Nanobody mutations at the surface of a bacterial DUF4258 domain-containing protein

The binder, a 126-residue nanobody, covered a surface formed by the target's N-terminal strand, two helices and the loop between them, and parts of neighboring strands. Hydrophobic side chains lay at its middle and charged ones around its rim.

Target sequence: MDYRLTRHAIEGLGERSIPLQLVEMVLADPEQQFEEDGLMVYQSRFEGTQGKTYLLRVFVNTAVSPARVVTVYRTSKLNKYWR

Starting binder sequence: QVQLQESGGGLVMTGGSLRLSCAVSGRTFSEISMAWFRQAPGKEREFVSGMLWGGGSSYSADSVKDRFTISRDKTKNTVYLQMNSLKPEDTAVYYCAAYVLEEVPDDDSFRVTTYWGQGTQVTVSS

Co-folded model of the target and the binder:
Amino acid sequence: MDYRLTRHAIEGLGERSIPLQLVEMVLADPEQQFEEDGLMVYQSRFEGTQGKTYLLRVFVNTAVSPARVVTVYRTSKLNKYWR
Amino acid sequence: QVQLQESGGGLVMTGGSLRLSCAVSGRTFSEISMAWFRQAPGKEREFVSGMLWGGGSSYSADSVKDRFTISRDKTKNTVYLQMNSLKPEDTAVYYCAAYVLEEVPDDDSFRVTTYWGQGTQVTVSS
Repeated sequence: MDYRLTRHAIEGLGERSIPLQLVEMVLADPEQQFEEDGLMVYQSRFEGTQGKTYLLRVFVNTAVSPARVVTVYRTSKLNKYWR
Repeated sequence: QVQLQESGGGLVMTGGSLRLSCAVSGRTFSEISMAWFRQAPGKEREFVSGMLWGGGSSYSADSVKDRFTISRDKTKNTVYLQMNSLKPEDTAVYYCAAYVLEEVPDDDSFRVTTYWGQGTQVTVSS
């Protein structure tokens, strides 16, 4: 999709050491996507270097054009967020 | 602009090892991502491995994890792909990619621009 990132999202990526390429991959081919609290969530599972599985969650305001990535984070709590 | 040049490809026997290099020139990057992709004849380009240029996180596709390792040398502005235990199905053209943030003028936002190298051939023989 055509998108931009907010400054808040960019700052969060840096603080969480999340590679831009992961965000690009999730948005291009998400394992799951759904609406949560007025935002679209795009998410996929990834394995880290220690063999542990994480969920990368990308929150997008699709009510504007181009869409705006507002928050990105990685979590090990798959049971809580995996749909 | 960012320019990428891959090298280190060639012919190797099954079970062998090879190290690819990707020389990065242009703007310096503390906040970019680097990745390796590959494309075999008749197939779509597929992700292999990626990392933050600044260090920290890296990850690889399931098909190559435990065999391929991405790394970088800050002093040489070069990203590497160490390929071990090579198999015939690893035969492909390997591409380096850089994901770069660019500020969008007049929009108070950022765009990701992807730059690609020319590719380097890896052939794994039986």

Every structure and binding outcome here was a computed prediction, with no experimental affinity data behind it. Numbering runs sequentially along each chain and follows no antibody scheme. All mutations were in the binder, and each design was built on and compared with the incumbent, the best design up to that point.

1. E103I+V104I changed CDR3, where E103 formed a salt bridge with target R7 and V104 grazed target R4. Predicted affinity matched the incumbent's, and the incumbent stayed. I103 only brushed R7, but I104 rested against R4 and binder F110 gained contact with target L5 and T6. The added packing may have offset the lost charge pair.

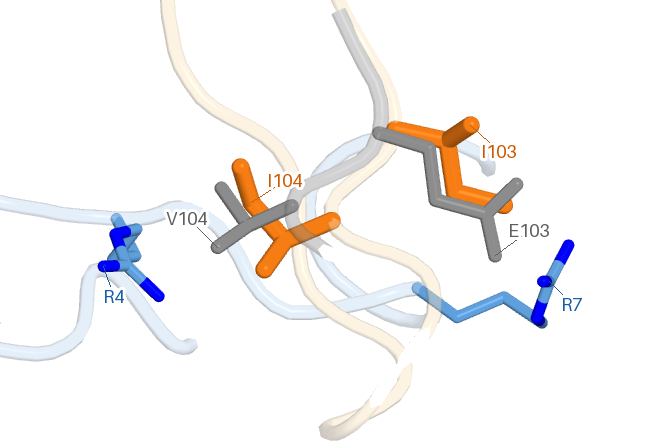
E103I+V104I beside target R4 and R7, with old side chains in gray, new ones in orange and target residues in blue. The close-ups each come from a single predicted structure, whose polar contacts are dashed; the text counts only contacts that most of the models share.

2. A35L+L52F+S109R+F110L touched all three CDRs. A35 had contacted target Q21, and L52 target S17 and P19. S109 met target R4 and hydrogen-bonded to R68, while F110 paired backbones with target L5 and lay against R7 and I10. Versus the incumbent, this was predicted to be a far weaker binder. No reliable pose emerged. Placing an arginine beside two target arginines may have contributed, but no mutation could be singled out.

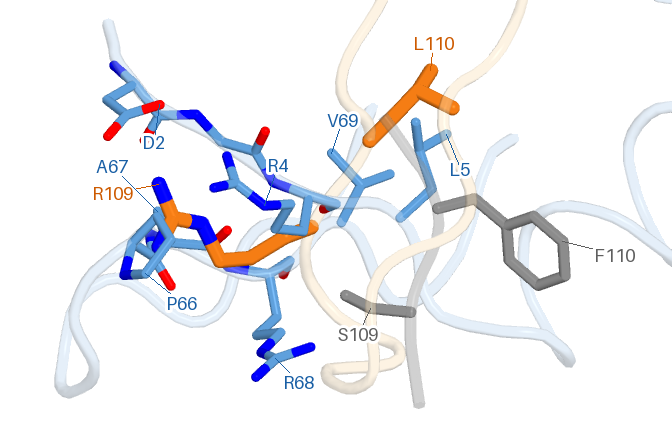
S109R and F110L, laid onto the earlier design's pose, near target R4, L5 and R68.

3. E31R reversed the charge of a CDR1 residue that just reached target L20. The mutation was predicted to leave binding about as tight, and was not kept. R31 made the same glancing contact, suggesting that the position was too peripheral for charge to matter.

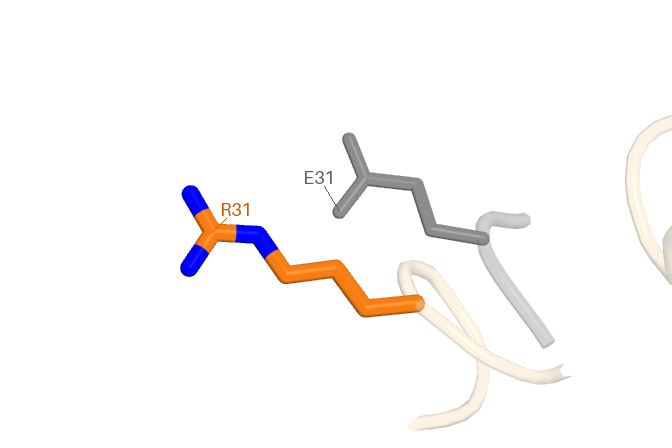
E31R, with no target residue close enough to be drawn.

4. V112A shortened a CDR3 side chain that lightly touched target Y3, L5, L20 and E24. The computed binding call was unchanged, so the incumbent remained. A112 settled against L20, and either small hydrophobic residue apparently sufficed.

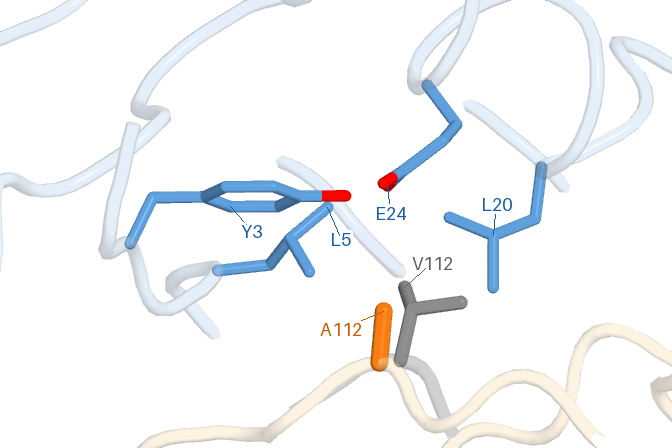
V112A among target Y3, L5, L20 and E24.

5. D108L+F110H replaced an aspartate salt-bridged to target R7 and the phenyl ring lying against target R7 and I10. The modelled outcome was a less stable complex. L108 made no lasting contact, H110 kept the L5 backbone bond and I10 contact but left R7, and binder E103 lost its bridge to R7. Releasing that arginine on several sides plausibly explained the decline.

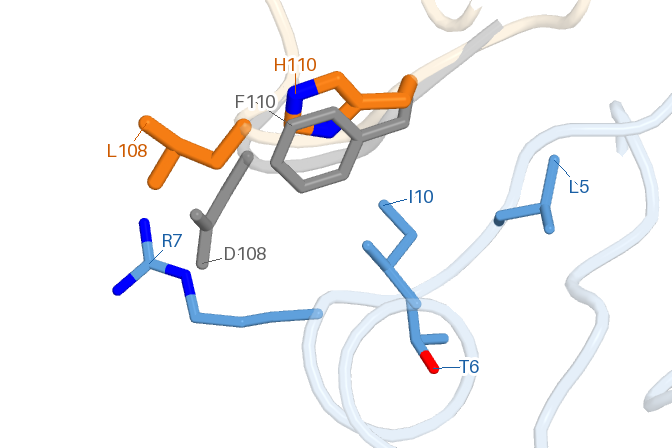
D108L+F110H near target L5, T6, R7 and I10.

6. S33F+L52F+S58D+D108T came next. S33 had nestled against target P19 and L20, hydrogen-bonding to the L20 backbone; L52 touched target S17 and P19, S58 had no steady partner, and D108 paired with target R7. Predicted affinity decreased. F33 kept the packing without the hydrogen bond, F52 shifted to target L13, D58 found no partner and T108 scarcely reached R7. Binder F47 and Y59 also lost target M25 and L22, respectively, perhaps because the added bulk displaced the binder.

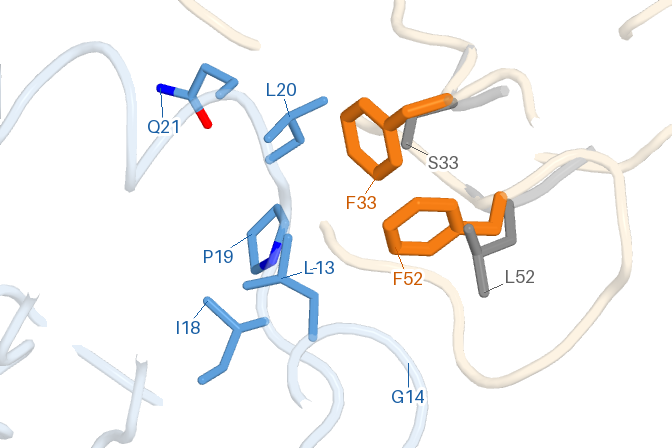
S33F and L52F near target L13, P19 and L20, with the old binder laid onto the new pose.

7. S109Q lengthened the serine that touched target R4 and hydrogen-bonded to target R68. Versus the incumbent, the variant was predicted to be the weaker binder. Q109 still met R4 but lost the R68 bond, suggesting that a short side chain fitted better between these arginines.

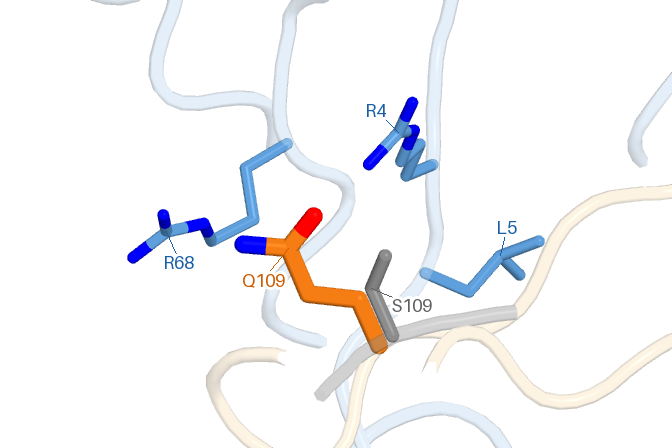
S109Q beside target R4, L5 and R68.

8. E31N+L52N+L101F+S109D altered the contacts of E31 with target L20 (marginal), L52 with target S17 and P19, L101 with target I10 and L20, and S109 with target R4 and R68. The set was expected to bind less tightly. N31 lost contact, N52 exchanged packing for hydrogen bonds to the backbone of target L13 and I18, and F101 kept both partners. D109 bridged to R68, but binder D107 stopped doing so. The new polar bonds may not have repaid what they replaced.

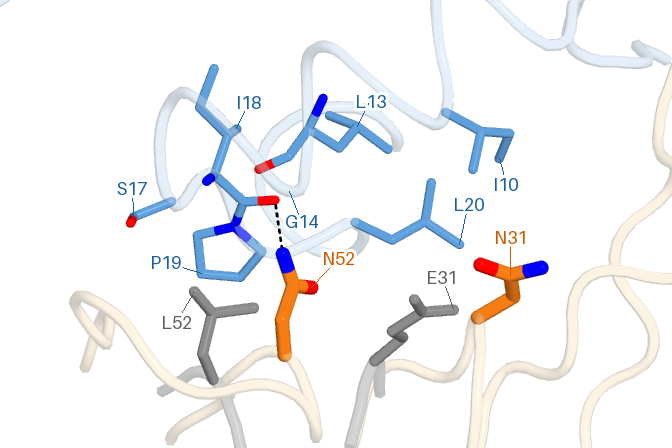
E31N and L52N near target L13, S17, I18, P19 and L20.

9. D107E extended the acid that formed a salt bridge with target R68. The predicted binding call was unchanged, and the mutation was not retained. E107 reached both R68 and target R4. Exposed salt bridges often add little because water competes for the charges, which may have applied here.

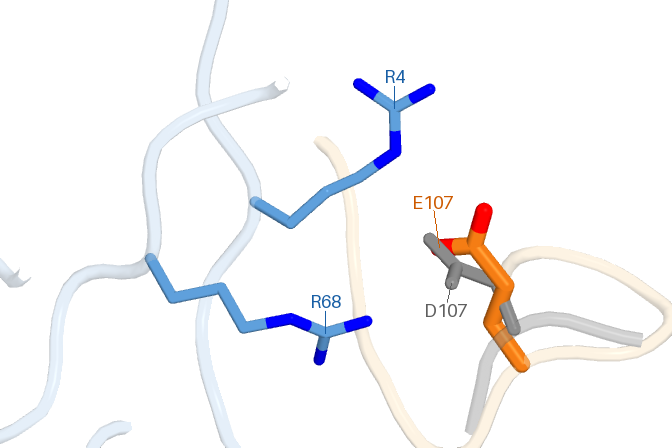
D107E with target R4 and R68.

10. S33K replaced the serine that sat against target P19 and L20 and bonded to the L20 backbone. The mutation was predicted to destabilize the complex severely. No dependable pose was obtained. A long, charged side chain probably could not be accommodated where a small hydroxyl had approached the target backbone.

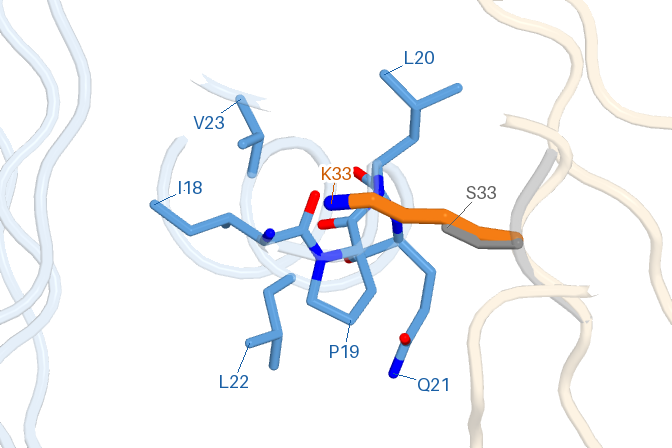
S33K, laid onto the earlier design's pose, near target P19, L20 and Q21.

11. R111W removed a positive charge lying close to target R4. Predicted affinity decreased relative to the incumbent. W111 lay against R4, as did binder V104, and the like-charge pairing was gone. These contacts did not explain the result.

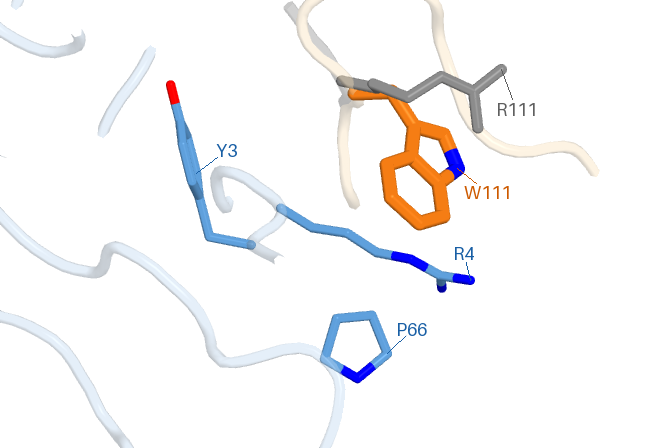
R111W near target Y3, R4 and P66.

12. Y59Q+Y99R replaced two tyrosines: Y59 in CDR2 lay against target P19, L22 and F46, and Y99 in CDR3 against target Q21 and E24. Versus the incumbent, this was computed to be a much weaker binder. R99 gained a salt bridge to E24, but Q59 had no steady contact, and binder S33, L52 and L101 lost interactions with target S17 or L20. Removing the ring at 59 may have loosened the center of the interface, though neither mutation was tested alone.

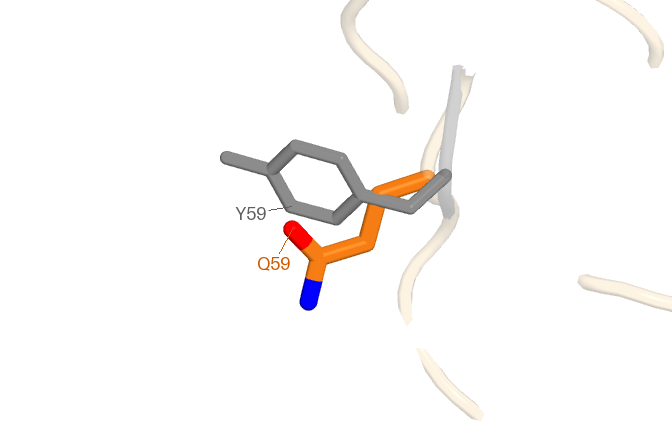
Y59Q, with the old binder laid onto the new pose and no target residue close enough to be drawn.

13. F110W+T114S enlarged the ring that lay against target R7 and I10 and trimmed a threonine with no steady target contact. The pair was predicted to tighten binding, and this design became the incumbent. W110 kept its backbone bond to target L5 and spread over L5, T6, R7 and I10, although binder E103 lost its R7 bridge. S114 stayed out of contact. Broader aromatic coverage was the likelier cause, but was not isolated.

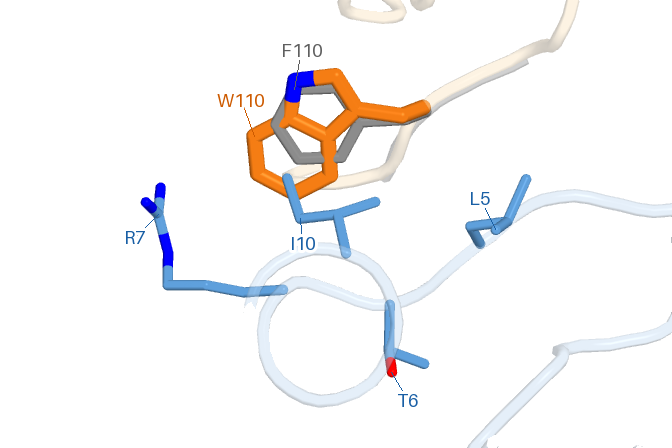
F110W against target L5, T6, R7 and I10.

14. L52Y+S109Y put tyrosines in place of the leucine touching target S17 and P19 and the serine engaging target R4 and R68. The computed binding call was weakened. Y52 kept only S17. Y109 contacted R4, T6 and R68 and still hydrogen-bonded to R68, but binder D107 lost its bridge to that arginine. Either loss could have outweighed the extra packing.

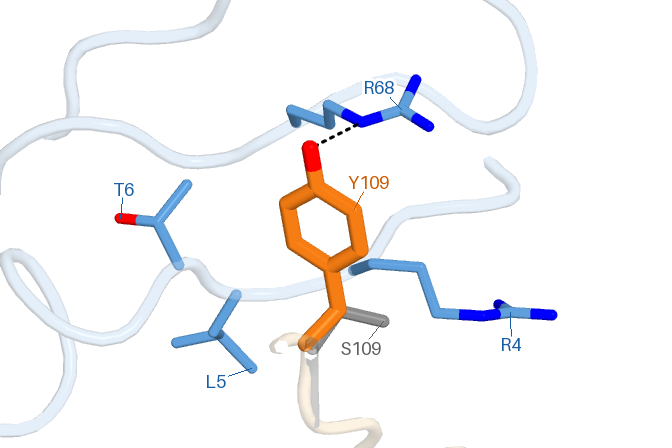
S109Y among target R4, L5, T6 and R68.

15. S58T added a methyl group to a CDR2 residue whose backbone, in this incumbent, hydrogen-bonded with that of target T49. The modelled outcome was a more stable complex, making this the new incumbent. T58 kept the same bond, and binder Y99 lost contact with target E24. Threonine's preference for strand geometry may have helped, but the contacts offered no explanation.

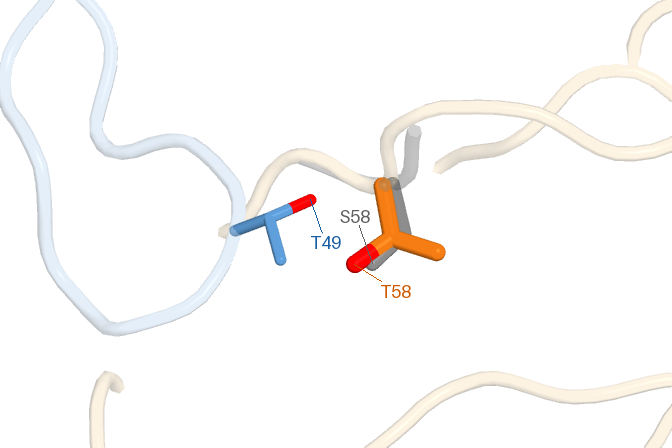
S58T beside target T49.

16. Y99K+W110Y replaced the tyrosine now resting against target L20 and Q21 and the tryptophan covering target L5, T6, R7 and I10. Predicted affinity fell sharply. K99 kept both contacts and added a salt bridge to target E24. Y110 held the L5 backbone bond but packed only against R7 and I10, and binder S60 lost a backbone bond with target E47. These losses seemed modest for so large a drop.

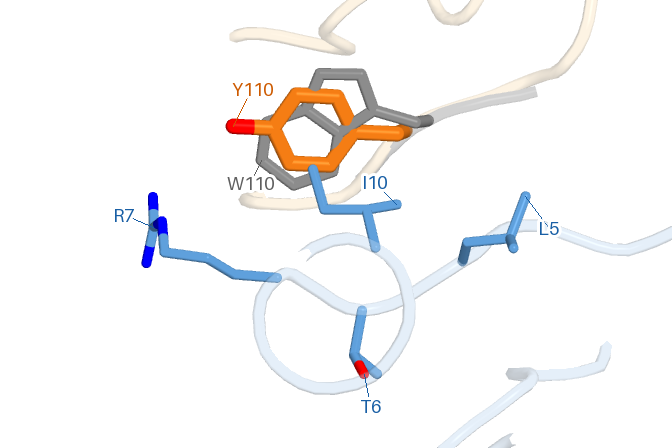
W110Y near target L5, T6, R7 and I10.

17. G54S+T58S+Y99K+W110Y repeated those two mutations with two more in CDR2, where G54 had no steady target contact and T58 paired backbones with target T49. Versus the incumbent, this was predicted to be the stronger binder, and it took over. K99 again bridged to target E24, while Y110 now hydrogen-bonded to target R7. S54 made no lasting contact, but S58 bonded further with T49, binder Y59 bonded to the backbone of target R16, and binder F37 met target Q21. Binder D108 and S109 lost their bonds to target R7 and R68, respectively. The contrast with design 16 suggested that the CDR2 changes, singly or together, let the same CDR3 residues seat differently.

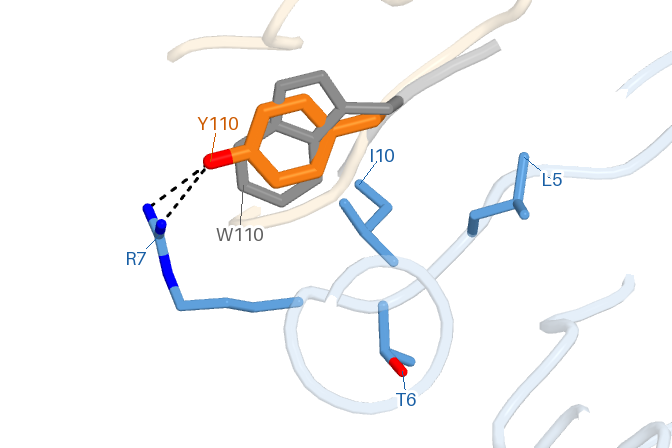
W110Y alongside target L5, T6, R7 and I10.

Design 17 was the best overall. It differed from the start by G54S+Y99K+F110Y+T114S, had a confidently modelled interface, and was predicted to bind far better than the starting nanobody.

Final binder sequence: QVQLQESGGGLVMTGGSLRLSCAVSGRTFSEISMAWFRQAPGKEREFVSGMLWSGGSSYSADSVKDRFTISRDKTKNTVYLQMNSLKPEDTAVYYCAAKVLEEVPDDDSYRVTSYWGQGTQVTVSS

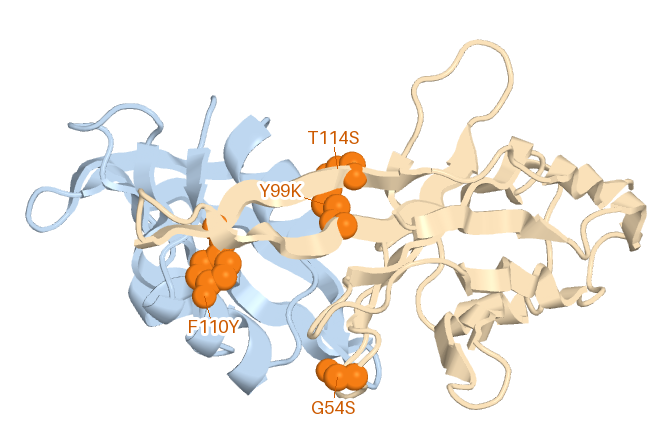
The whole final complex, with the target in pale blue, the binder in pale orange and side chains that differ from the start as orange spheres.

The predictions favored a close fit around target P19, L20, Q21 and L22: a small hydrogen-bonding serine at binder 33, leucines at 52 and 101, and tyrosine at 59. Along the target's N-terminal strand, they favored a large aromatic at binder 110, pairing backbones with L5 and covering R7 and I10, with serine at 109 and an acid at 107 facing target R68. Binder 58 and 60 paired backbones with target T49 and E47, and serine or threonine suited 58 depending on context. Lysine at binder 99, opposite target E24, was favored only in company with the CDR2 changes.

The predictions argued against bulk or charge at binder 33, larger residues at 109 and tryptophan at 111. Designs that replaced binder L52, Y59 or D108 also fared worse, though always alongside other mutations. Binder 31, 103, 104 and 112 tolerated the changes tried, and an extra salt bridge alone did not ensure better predicted binding.